User: The target is cytochrome c from Paenibacillus: MTGIVLIIAAVLTGCGSSTPLDGPEDVMRIYRTSCLSCHGTELQGRVGEQTNLQQVGNRLSEEDIRTRIEQGGDIMPDFKSKLKPEEIEALAAWLADKH

The starting nanobody, numbered sequentially along its chain, is: DVQLVESGGGLVQPGGSLRLSCAYSGSTSNIIFVDWYRQAPGKERELVAGILLKYSNYADSTNYADSVKGRFTISRDSAKNTVYLQMNSLKPEDTAVYYCNAVSLEDDLVYKYWGQGTQVTVSS

Predicted structure:
């Protein structure tokens, strides 16, 4: 009986924070709640190649990423009214380091 | 907790078709998306297709690996808690174990769940 409960707890530990989501926790919380459904748990993208963020820092500057988050585009919603400017800046800084 | 059961794998000739099913059960209301992955012997597990289940503005949005676009179709039947992978025009390079993956978000924590896998073999 006790061993089954411990196995269930081990499954939960296997679902903890992943290596690809390696940013500050306040940024990761925003990513999980606002971005993950379209961009994925590993930044791999879920709604077309343009949603792949794994190497986004190689093709877009931090400012370009910030603008994309603020204004949205195509199927991506804008976040200017939904996130604070400092939250958008922190997301953009984290993503700009993705090569 | 979420459980995933894949079915529908088998042996098929090149050019043939198979339909894979992923039945999900348990605490399913927080599932955000379901993906199909595959792993061929000696290779890394790779994403094949995914479907978004949650957030009504984006529900049923789908994505595909380039290698399967136009041949594979992911879909769902929410009444049956099942996601399907229709695989047409199958090729020997599609031979792999196919895995269903579900991701949920509960209390700001991400949980990943995997099925046991189903073998697909395409051989002449």
């Amino acid at each position: 009986m006790t061993g089954i409960v411990l196995i269930i707890a081990a499954v939960l530990t296997g679902c903890g924070s992943s290596t690809p989501l390696d940013g500050p926790e306040d940024v990761m919380r925003i990513y999980r709640t606002s971005c993950l459904s379209c961009h994925g748990t590993e930044l791999q993208g879920r709604v077309g190649e343009q949603t792949n963020l794994q190497q986004v820092g190689n093709r877009l500057s931090e400012e370009d990423i910030r603008t994309r988050i603020e204004q949205g585009g195509d199927i991506m919603p804008d976040f200017k009214s939904k996130l604070k400017p400092e939250e958008i800046e922190a997301l953009a800084a984290w993503l700009a380091d993705k090569h | 907790d979420v459980q995933l059961v894949e079915s529908g794998g088998g042996l098929v000739q090149p050019g043939g078709s198979l339909r894979l099913s992923c039945a999900y059960s348990g605490s399913t209301s927080n599932i955000i998306f379901v993906d199909w992955y595959r792993q061929a012997p000696g290779k890394e597990r790779e994403l094949v297709a995914g479907i978004l289940l949650k957030y009504s503005n984006y529900a049923d949005s789908t994505n595909y690996a380039d290698s399967v676009k136009g041949r594979f179709t992911i879909s769902r039947d929410s009444a049956k808690n099942t996601v399907y992978l229709q695989m047409n025009s199958l090729k020997p390079e599609d031979t792999a174990v196919y895995y269903c993956n579900a991701v949920s978000l509960e209390d700001d924590l991400v949980y990943k769940y995997w099925g046991q896998g189903t073998q697909v073999t395409v051989s002449s």

All structures and binding outcomes here are computed predictions, not measurements.

What happens with the binder edits Asp35 to Ser and Leu52 to Ala? Asp35, in CDR1, forms a salt bridge with target Arg46, and Leu52, in CDR2, rests against target Ser37.

Reply: This is a predicted loss, with no reliable binding pose. Serine lacks the charge to pair with Arg46 and alanine offers less surface, so either edit could be responsible.

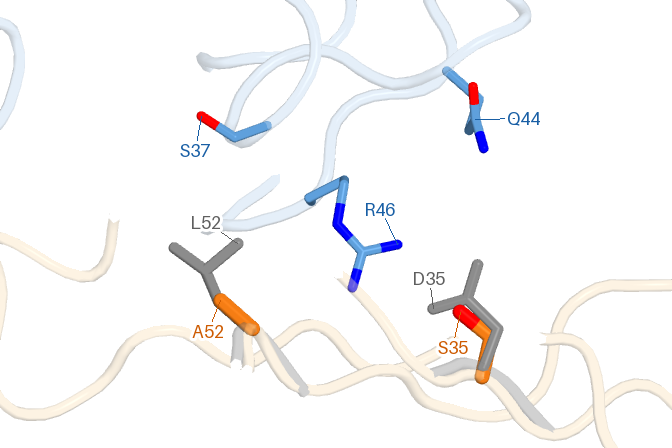
Binder edits Asp35 to Ser and Leu52 to Ala on the earlier pose, with old side chains gray, new ones orange, and target Ser37, Gln44 and Arg46 blue. Dashes in these pictures mark polar contacts in a single prediction; only those that persist from model to model count as bonds in the text.

User: What about Asp35 to Glu with Leu105 to Ile? Leu105, in CDR3, lies against the target's helical Arg32 and Thr33.

Reply: Predicted affinity falls, and the pose is again uncertain. Glutamate keeps the charge, so its extra length or isoleucine's different branching may spoil the fit.

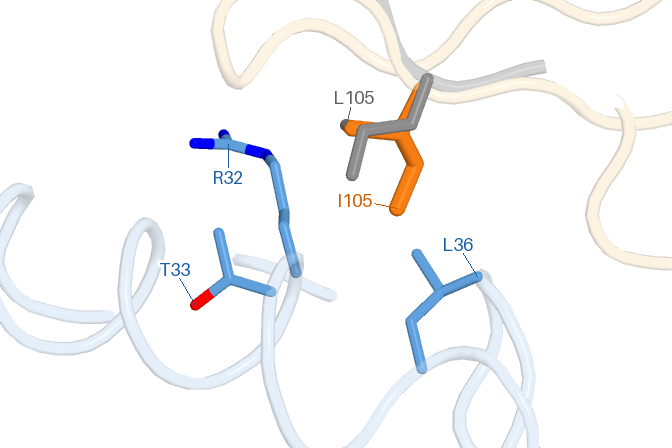
Leu105 to Ile, beside target Arg32, Thr33 and Leu36.

User: And Phe33 to Tyr with Leu52 to Thr? Phe33, in CDR1, contacts target Arg46, while Leu52 contacts Ser37.

Reply: This predicted gain becomes the running best. In a shifted pose, Tyr33 touches both Ser37 and Arg46, and Thr52 hydrogen-bonds to Arg46. Binder Asn63 gains a hydrogen bond to Arg46's backbone, while binder Tyr55 stops packing against Ser37. Richer polar contact around the arginine probably helps.

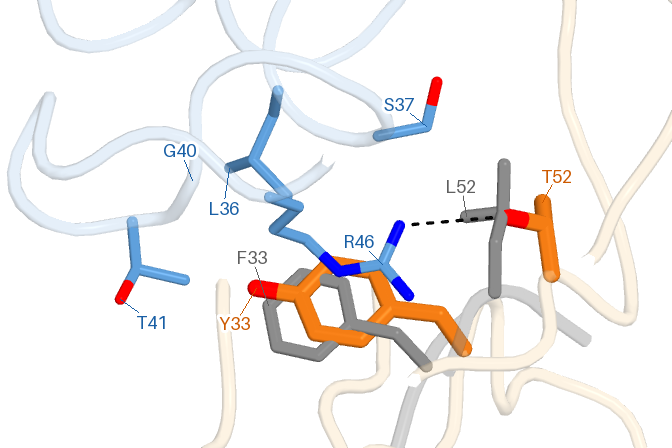
Phe33 to Tyr and Leu52 to Thr, with target Leu36, Ser37 and Arg46.

User: How do Tyr33 to Ile and Ser56 to Thr compare? Tyr33 spans target Ser37 and Arg46, while Ser56, in CDR2, has no lasting contact.

Reply: They are inferior by the score. The binder docks differently, with Ile33 reaching only Arg46 and Thr56 still unengaged. A broad ring may cover this patch better.

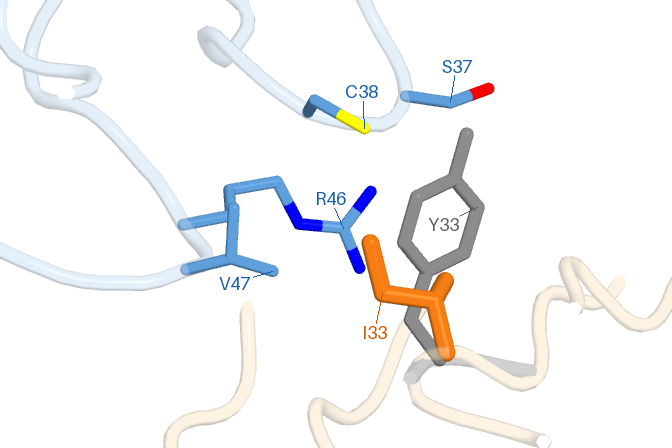
Tyr33 to Ile on the new pose, near target Ser37 and Arg46.

User: In CDR3, what about Asp108 to Gln and Lys112 to Glu? Asp108 touches target Arg29, and its backbone hydrogen-bonds to Arg32. Lys112 touches target Thr41 and forms a salt bridge with Glu42.

Reply: The pair is predicted to stabilize the complex and joins the running best. Gln108 keeps those contacts and adds a hydrogen bond to Arg32. That may offset placing Glu112 near the like-charged Glu42, but the edits' effects cannot be separated.

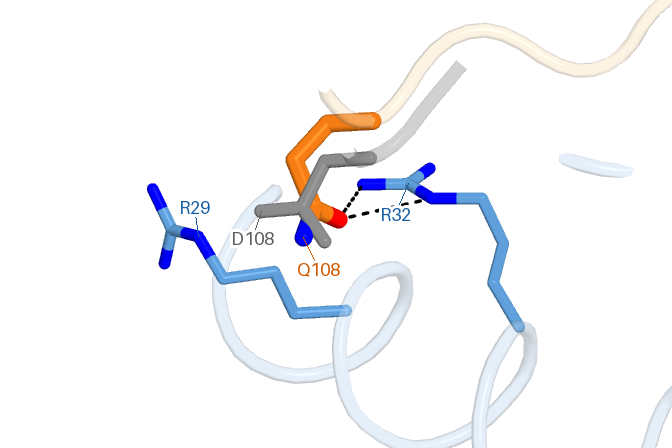
Asp108 to Gln, beside target Arg29 and Arg32.

User: What of Asp35 to Trp with Tyr55 to Asn? Asp35 pairs with target Arg46, and the backbone of Tyr55, in CDR2, hydrogen-bonds to target Ser37.

Reply: The predicted loss is large, and no dependable pose emerges. Tryptophan removes the charge and probably crowds Arg46, though Asn55 may contribute.

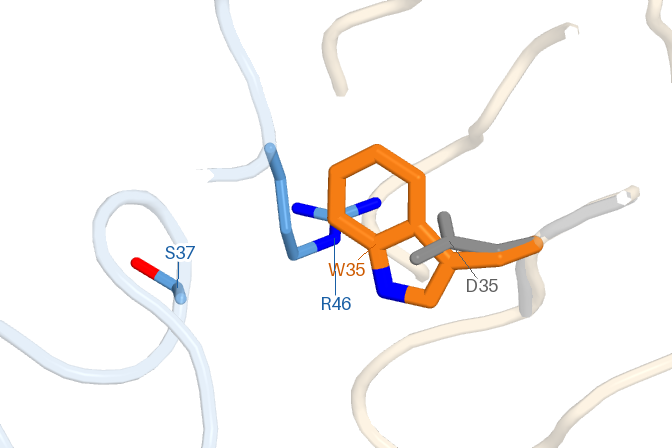
Asp35 to Trp on the earlier pose, near target Ser37 and Arg46.

User: And Tyr33 to Phe with Tyr55 to Gly? Tyr33 here touches target Leu36, Ser37 and Arg46, and Tyr55 has its backbone bond to Ser37.

Reply: Predicted affinity falls sharply, leaving the pose unresolved. Losing Tyr33's hydroxyl while making CDR2 more flexible may be too much at once.

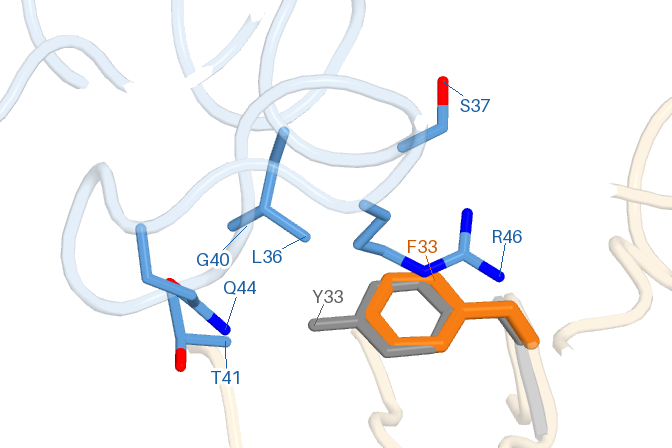
Tyr33 to Phe on the earlier pose, with target Leu36, Ser37 and Arg46.

User: What about Thr52 to Ser with Gln108 to Asp? Thr52 hydrogen-bonds to target Arg46, while Gln108 touches Arg29 and hydrogen-bonds to Arg32.

Reply: This variant is far inferior by the score. Asp108 forms salt bridges with Arg29 and Arg32, although it sits near target Glu25. Ser52 only grazes Ser37 and Arg46, and binder Ile32, Leu47 and Tyr58 lose contact with target Ser37, Arg46 and Ile75, respectively. Threonine's methyl group may help position its hydroxyl.

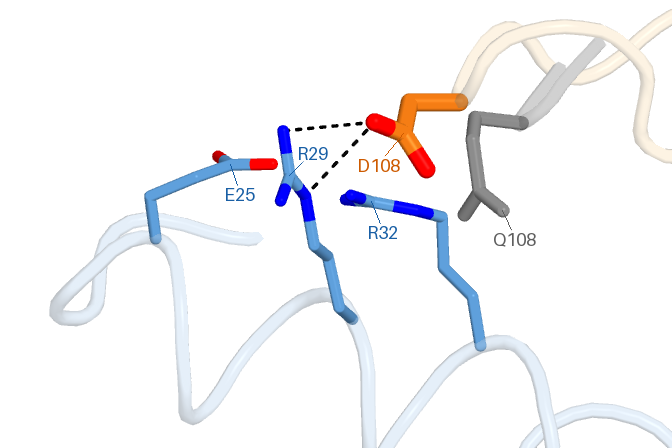
Gln108 to Asp, among target Glu25, Arg29 and Arg32.

User: And Thr52 to Ile with Asn57 to Gly? Thr52 bonds to target Arg46, and Asn57, in CDR2, brushes target Pro77 and Phe79.

Reply: They are predicted to destabilize the complex. Ile52 only skims Ser37, Cys38 and Arg46, and Gly57 makes no lasting contact. As the pose shifts, binder Tyr55 engages target Ser34 and Ser37, while binder Ile32 leaves Ser37. Isoleucine branches like threonine but lacks its hydroxyl, a plausible cost.

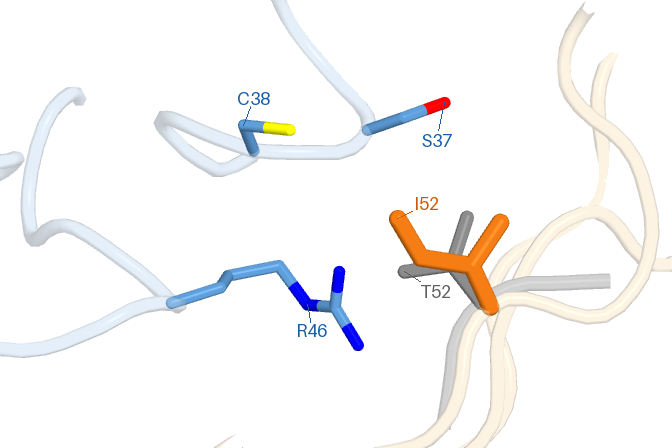
Thr52 to Ile on the new pose, near target Ser37, Cys38 and Arg46.

User: How about Tyr58 to Phe and Leu105 to Tyr? Tyr58, in CDR2, leans on target Ile75, and Leu105 on Arg32 and Thr33.

Reply: The result is a predicted loss. Phe58 touches Cys38, Ile75 and Pro77, and Tyr105 keeps leucine's partners, so the contacts do not explain it.

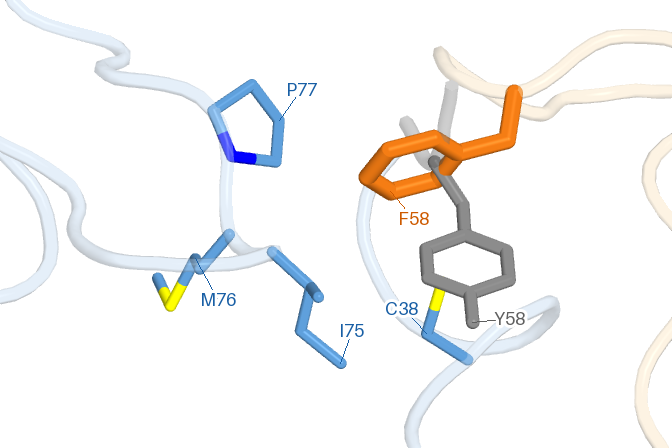
Tyr58 to Phe on the new pose, with target Cys38, Ile75 and Pro77.

User: What about Tyr55 to Gly with Leu109 to Arg? Tyr55's backbone bonds to target Ser37, while Leu109, in CDR3, has no regular partner.

Reply: Predicted affinity rises, and both edits enter the running best. Gly55 only brushes Ser37, Arg109 stays unengaged, and binder Ile32 and Tyr58 lose their packing against Ser37 and Ile75. The contacts offer no explanation. Since Gly55 also appears in the large loss with Phe33, its effect may depend on the accompanying edit.

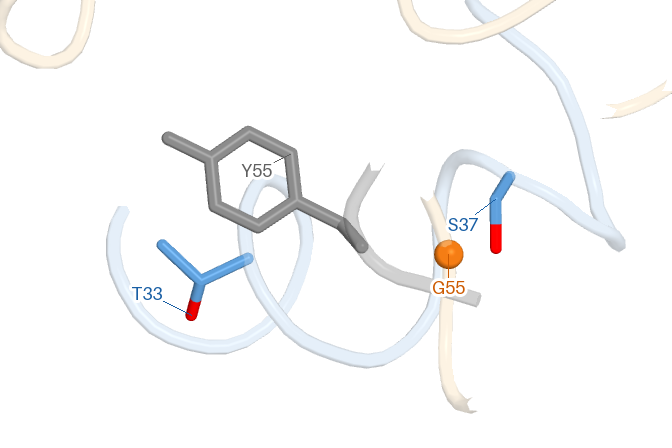
Tyr55 to Gly, beside target Thr33 and Ser37.

User: And Tyr33 to Val with Asp35 to Tyr? Tyr33 covers target Ser37 and Arg46, and Asp35 supplies the salt bridge to Arg46.

Reply: These are predicted to destabilize the complex greatly, with no credible pose. Arg46 probably suffers from losing both the ring and the opposite charge.

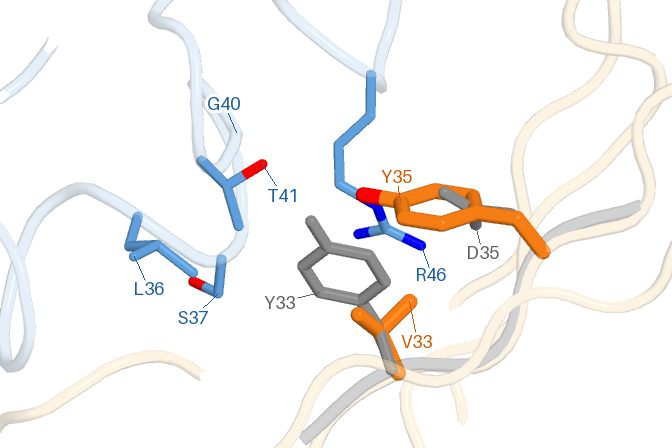
Tyr33 to Val and Asp35 to Tyr on the earlier pose, near target Ser37 and Arg46.

User: What of Tyr33 to Phe with Ile51 to Val? Tyr33 contacts target Ser37 and Arg46, while Ile51, in CDR2, lightly touches Arg46.

Reply: The variant is inferior by the score. The pose shifts, with Phe33 keeping both partners and Val51 losing touch. Either the missing hydroxyl or the shorter side chain at 51 could matter.

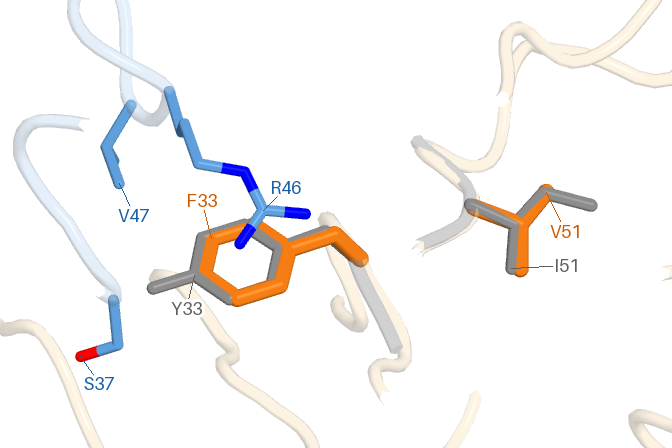
Tyr33 to Phe and Ile51 to Val on the new pose, with target Ser37, Arg46 and Val47.

User: How about Thr28 to Ile with Gln108 to Asp? Thr28, in CDR1, has no persistent contact. Gln108 touches target Arg29 and hydrogen-bonds to Arg32.

Reply: This is a predicted gain and the new running best. Ile28 remains unengaged, while Asp108 keeps the backbone bond and forms salt bridges with both arginines, plausibly outweighing repulsion from Glu25. That points to Ser52 in the earlier loss involving Asp108, though neither variant isolates an edit.

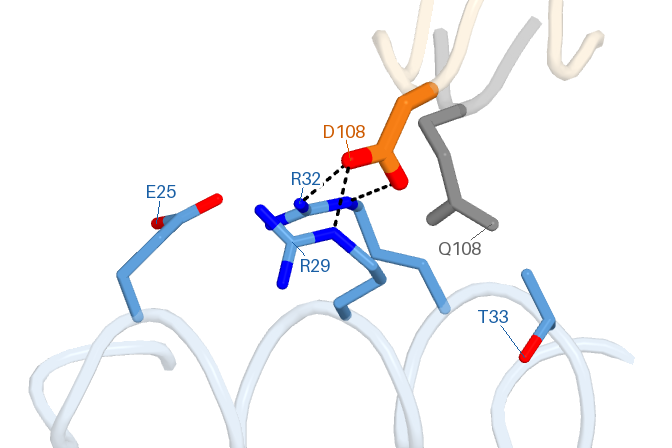
Gln108 to Asp, with target Glu25, Arg29, Arg32 and Thr33.

User: And Ile32 to Leu with Thr52 to Ile? Binder Ile32, in CDR1, grazes target Leu36, and Thr52 bonds to Arg46.

Reply: Predicted affinity falls. In a shifted pose, Leu32 only skims target Arg32, Leu36 and Ser37, while Ile52 rests on Ser37. The missing hydrogen bond to Arg46 is again a likely cause.

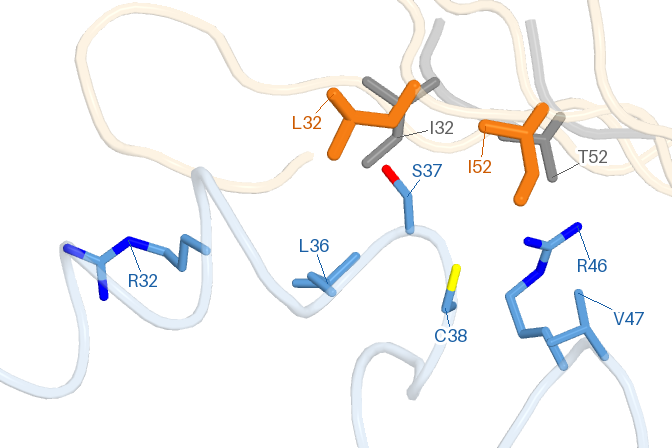
Ile32 to Leu and Thr52 to Ile, near target Leu36, Ser37 and Arg46.

User: What about Val34 to Thr with Thr52 to Glu? Val34, in CDR1, brushes target Arg46, to which Thr52 hydrogen-bonds.

Reply: They bring a predicted loss. Thr34 makes no lasting contact, and Glu52 touches and hydrogen-bonds to Ser37 instead of pairing with Arg46. Glutamate may be too long to take threonine's role.

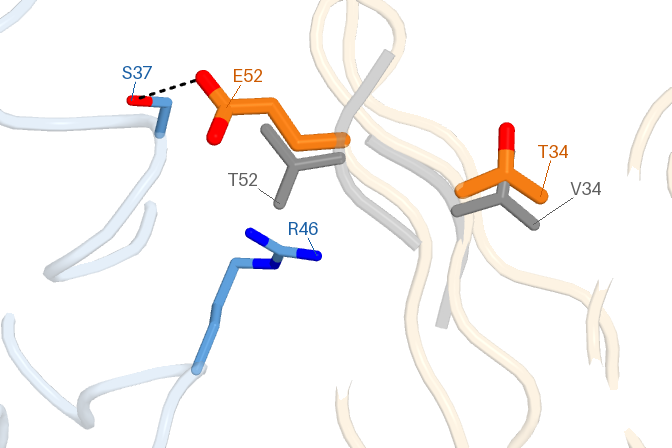
Val34 to Thr and Thr52 to Glu, beside target Ser37 and Arg46.

User: Which design is best overall?

Reply: It carries Thr28 to Ile, Phe33 to Tyr, Leu52 to Thr, Tyr55 to Gly, Leu109 to Arg and Lys112 to Glu, with Asp108 restored. It is far superior to the start by the score, and its interface is confidently predicted.

Its sequence is: DVQLVESGGGLVQPGGSLRLSCAYSGSISNIIYVDWYRQAPGKERELVAGITLKGSNYADSTNYADSVKGRFTISRDSAKNTVYLQMNSLKPEDTAVYYCNAVSLEDDRVYEYWGQGTQVTVSS

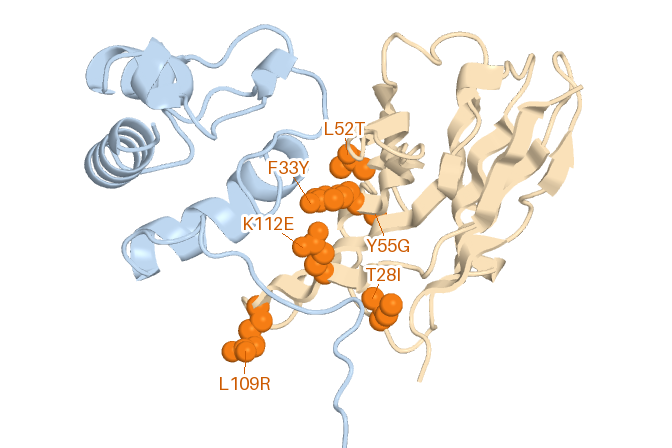
The final complex, with the target pale blue, the binder pale orange and side chains that differ from the start as orange spheres.

User: What does this target want from a binder?

Reply: The predictions favor surrounding the target's loop residue Arg46 with a short acid at binder position 35, a tyrosine ring at 33 and threonine's hydrogen bond at 52. Ile51's backbone and framework residues Leu47 and Asn63 support that cluster.

On the target's helical surface, they favor hydrophobic Leu105 and Val110 against Arg32 and neighboring Thr33 and Leu36. Position 108 suits an acid or amide facing Arg29 and Arg32, with aspartate in the best design. Binder Val103 and Glu112 meet target Thr41, and a salt bridge to Glu42 appears dispensable.

They disfavor replacing Asp35, even with glutamate, removing Tyr33's ring or hydroxyl, and exchanging Thr52 for serine, isoleucine or glutamate. Every variant pairs two edits, so these preferences rest on recurring patterns rather than isolated effects.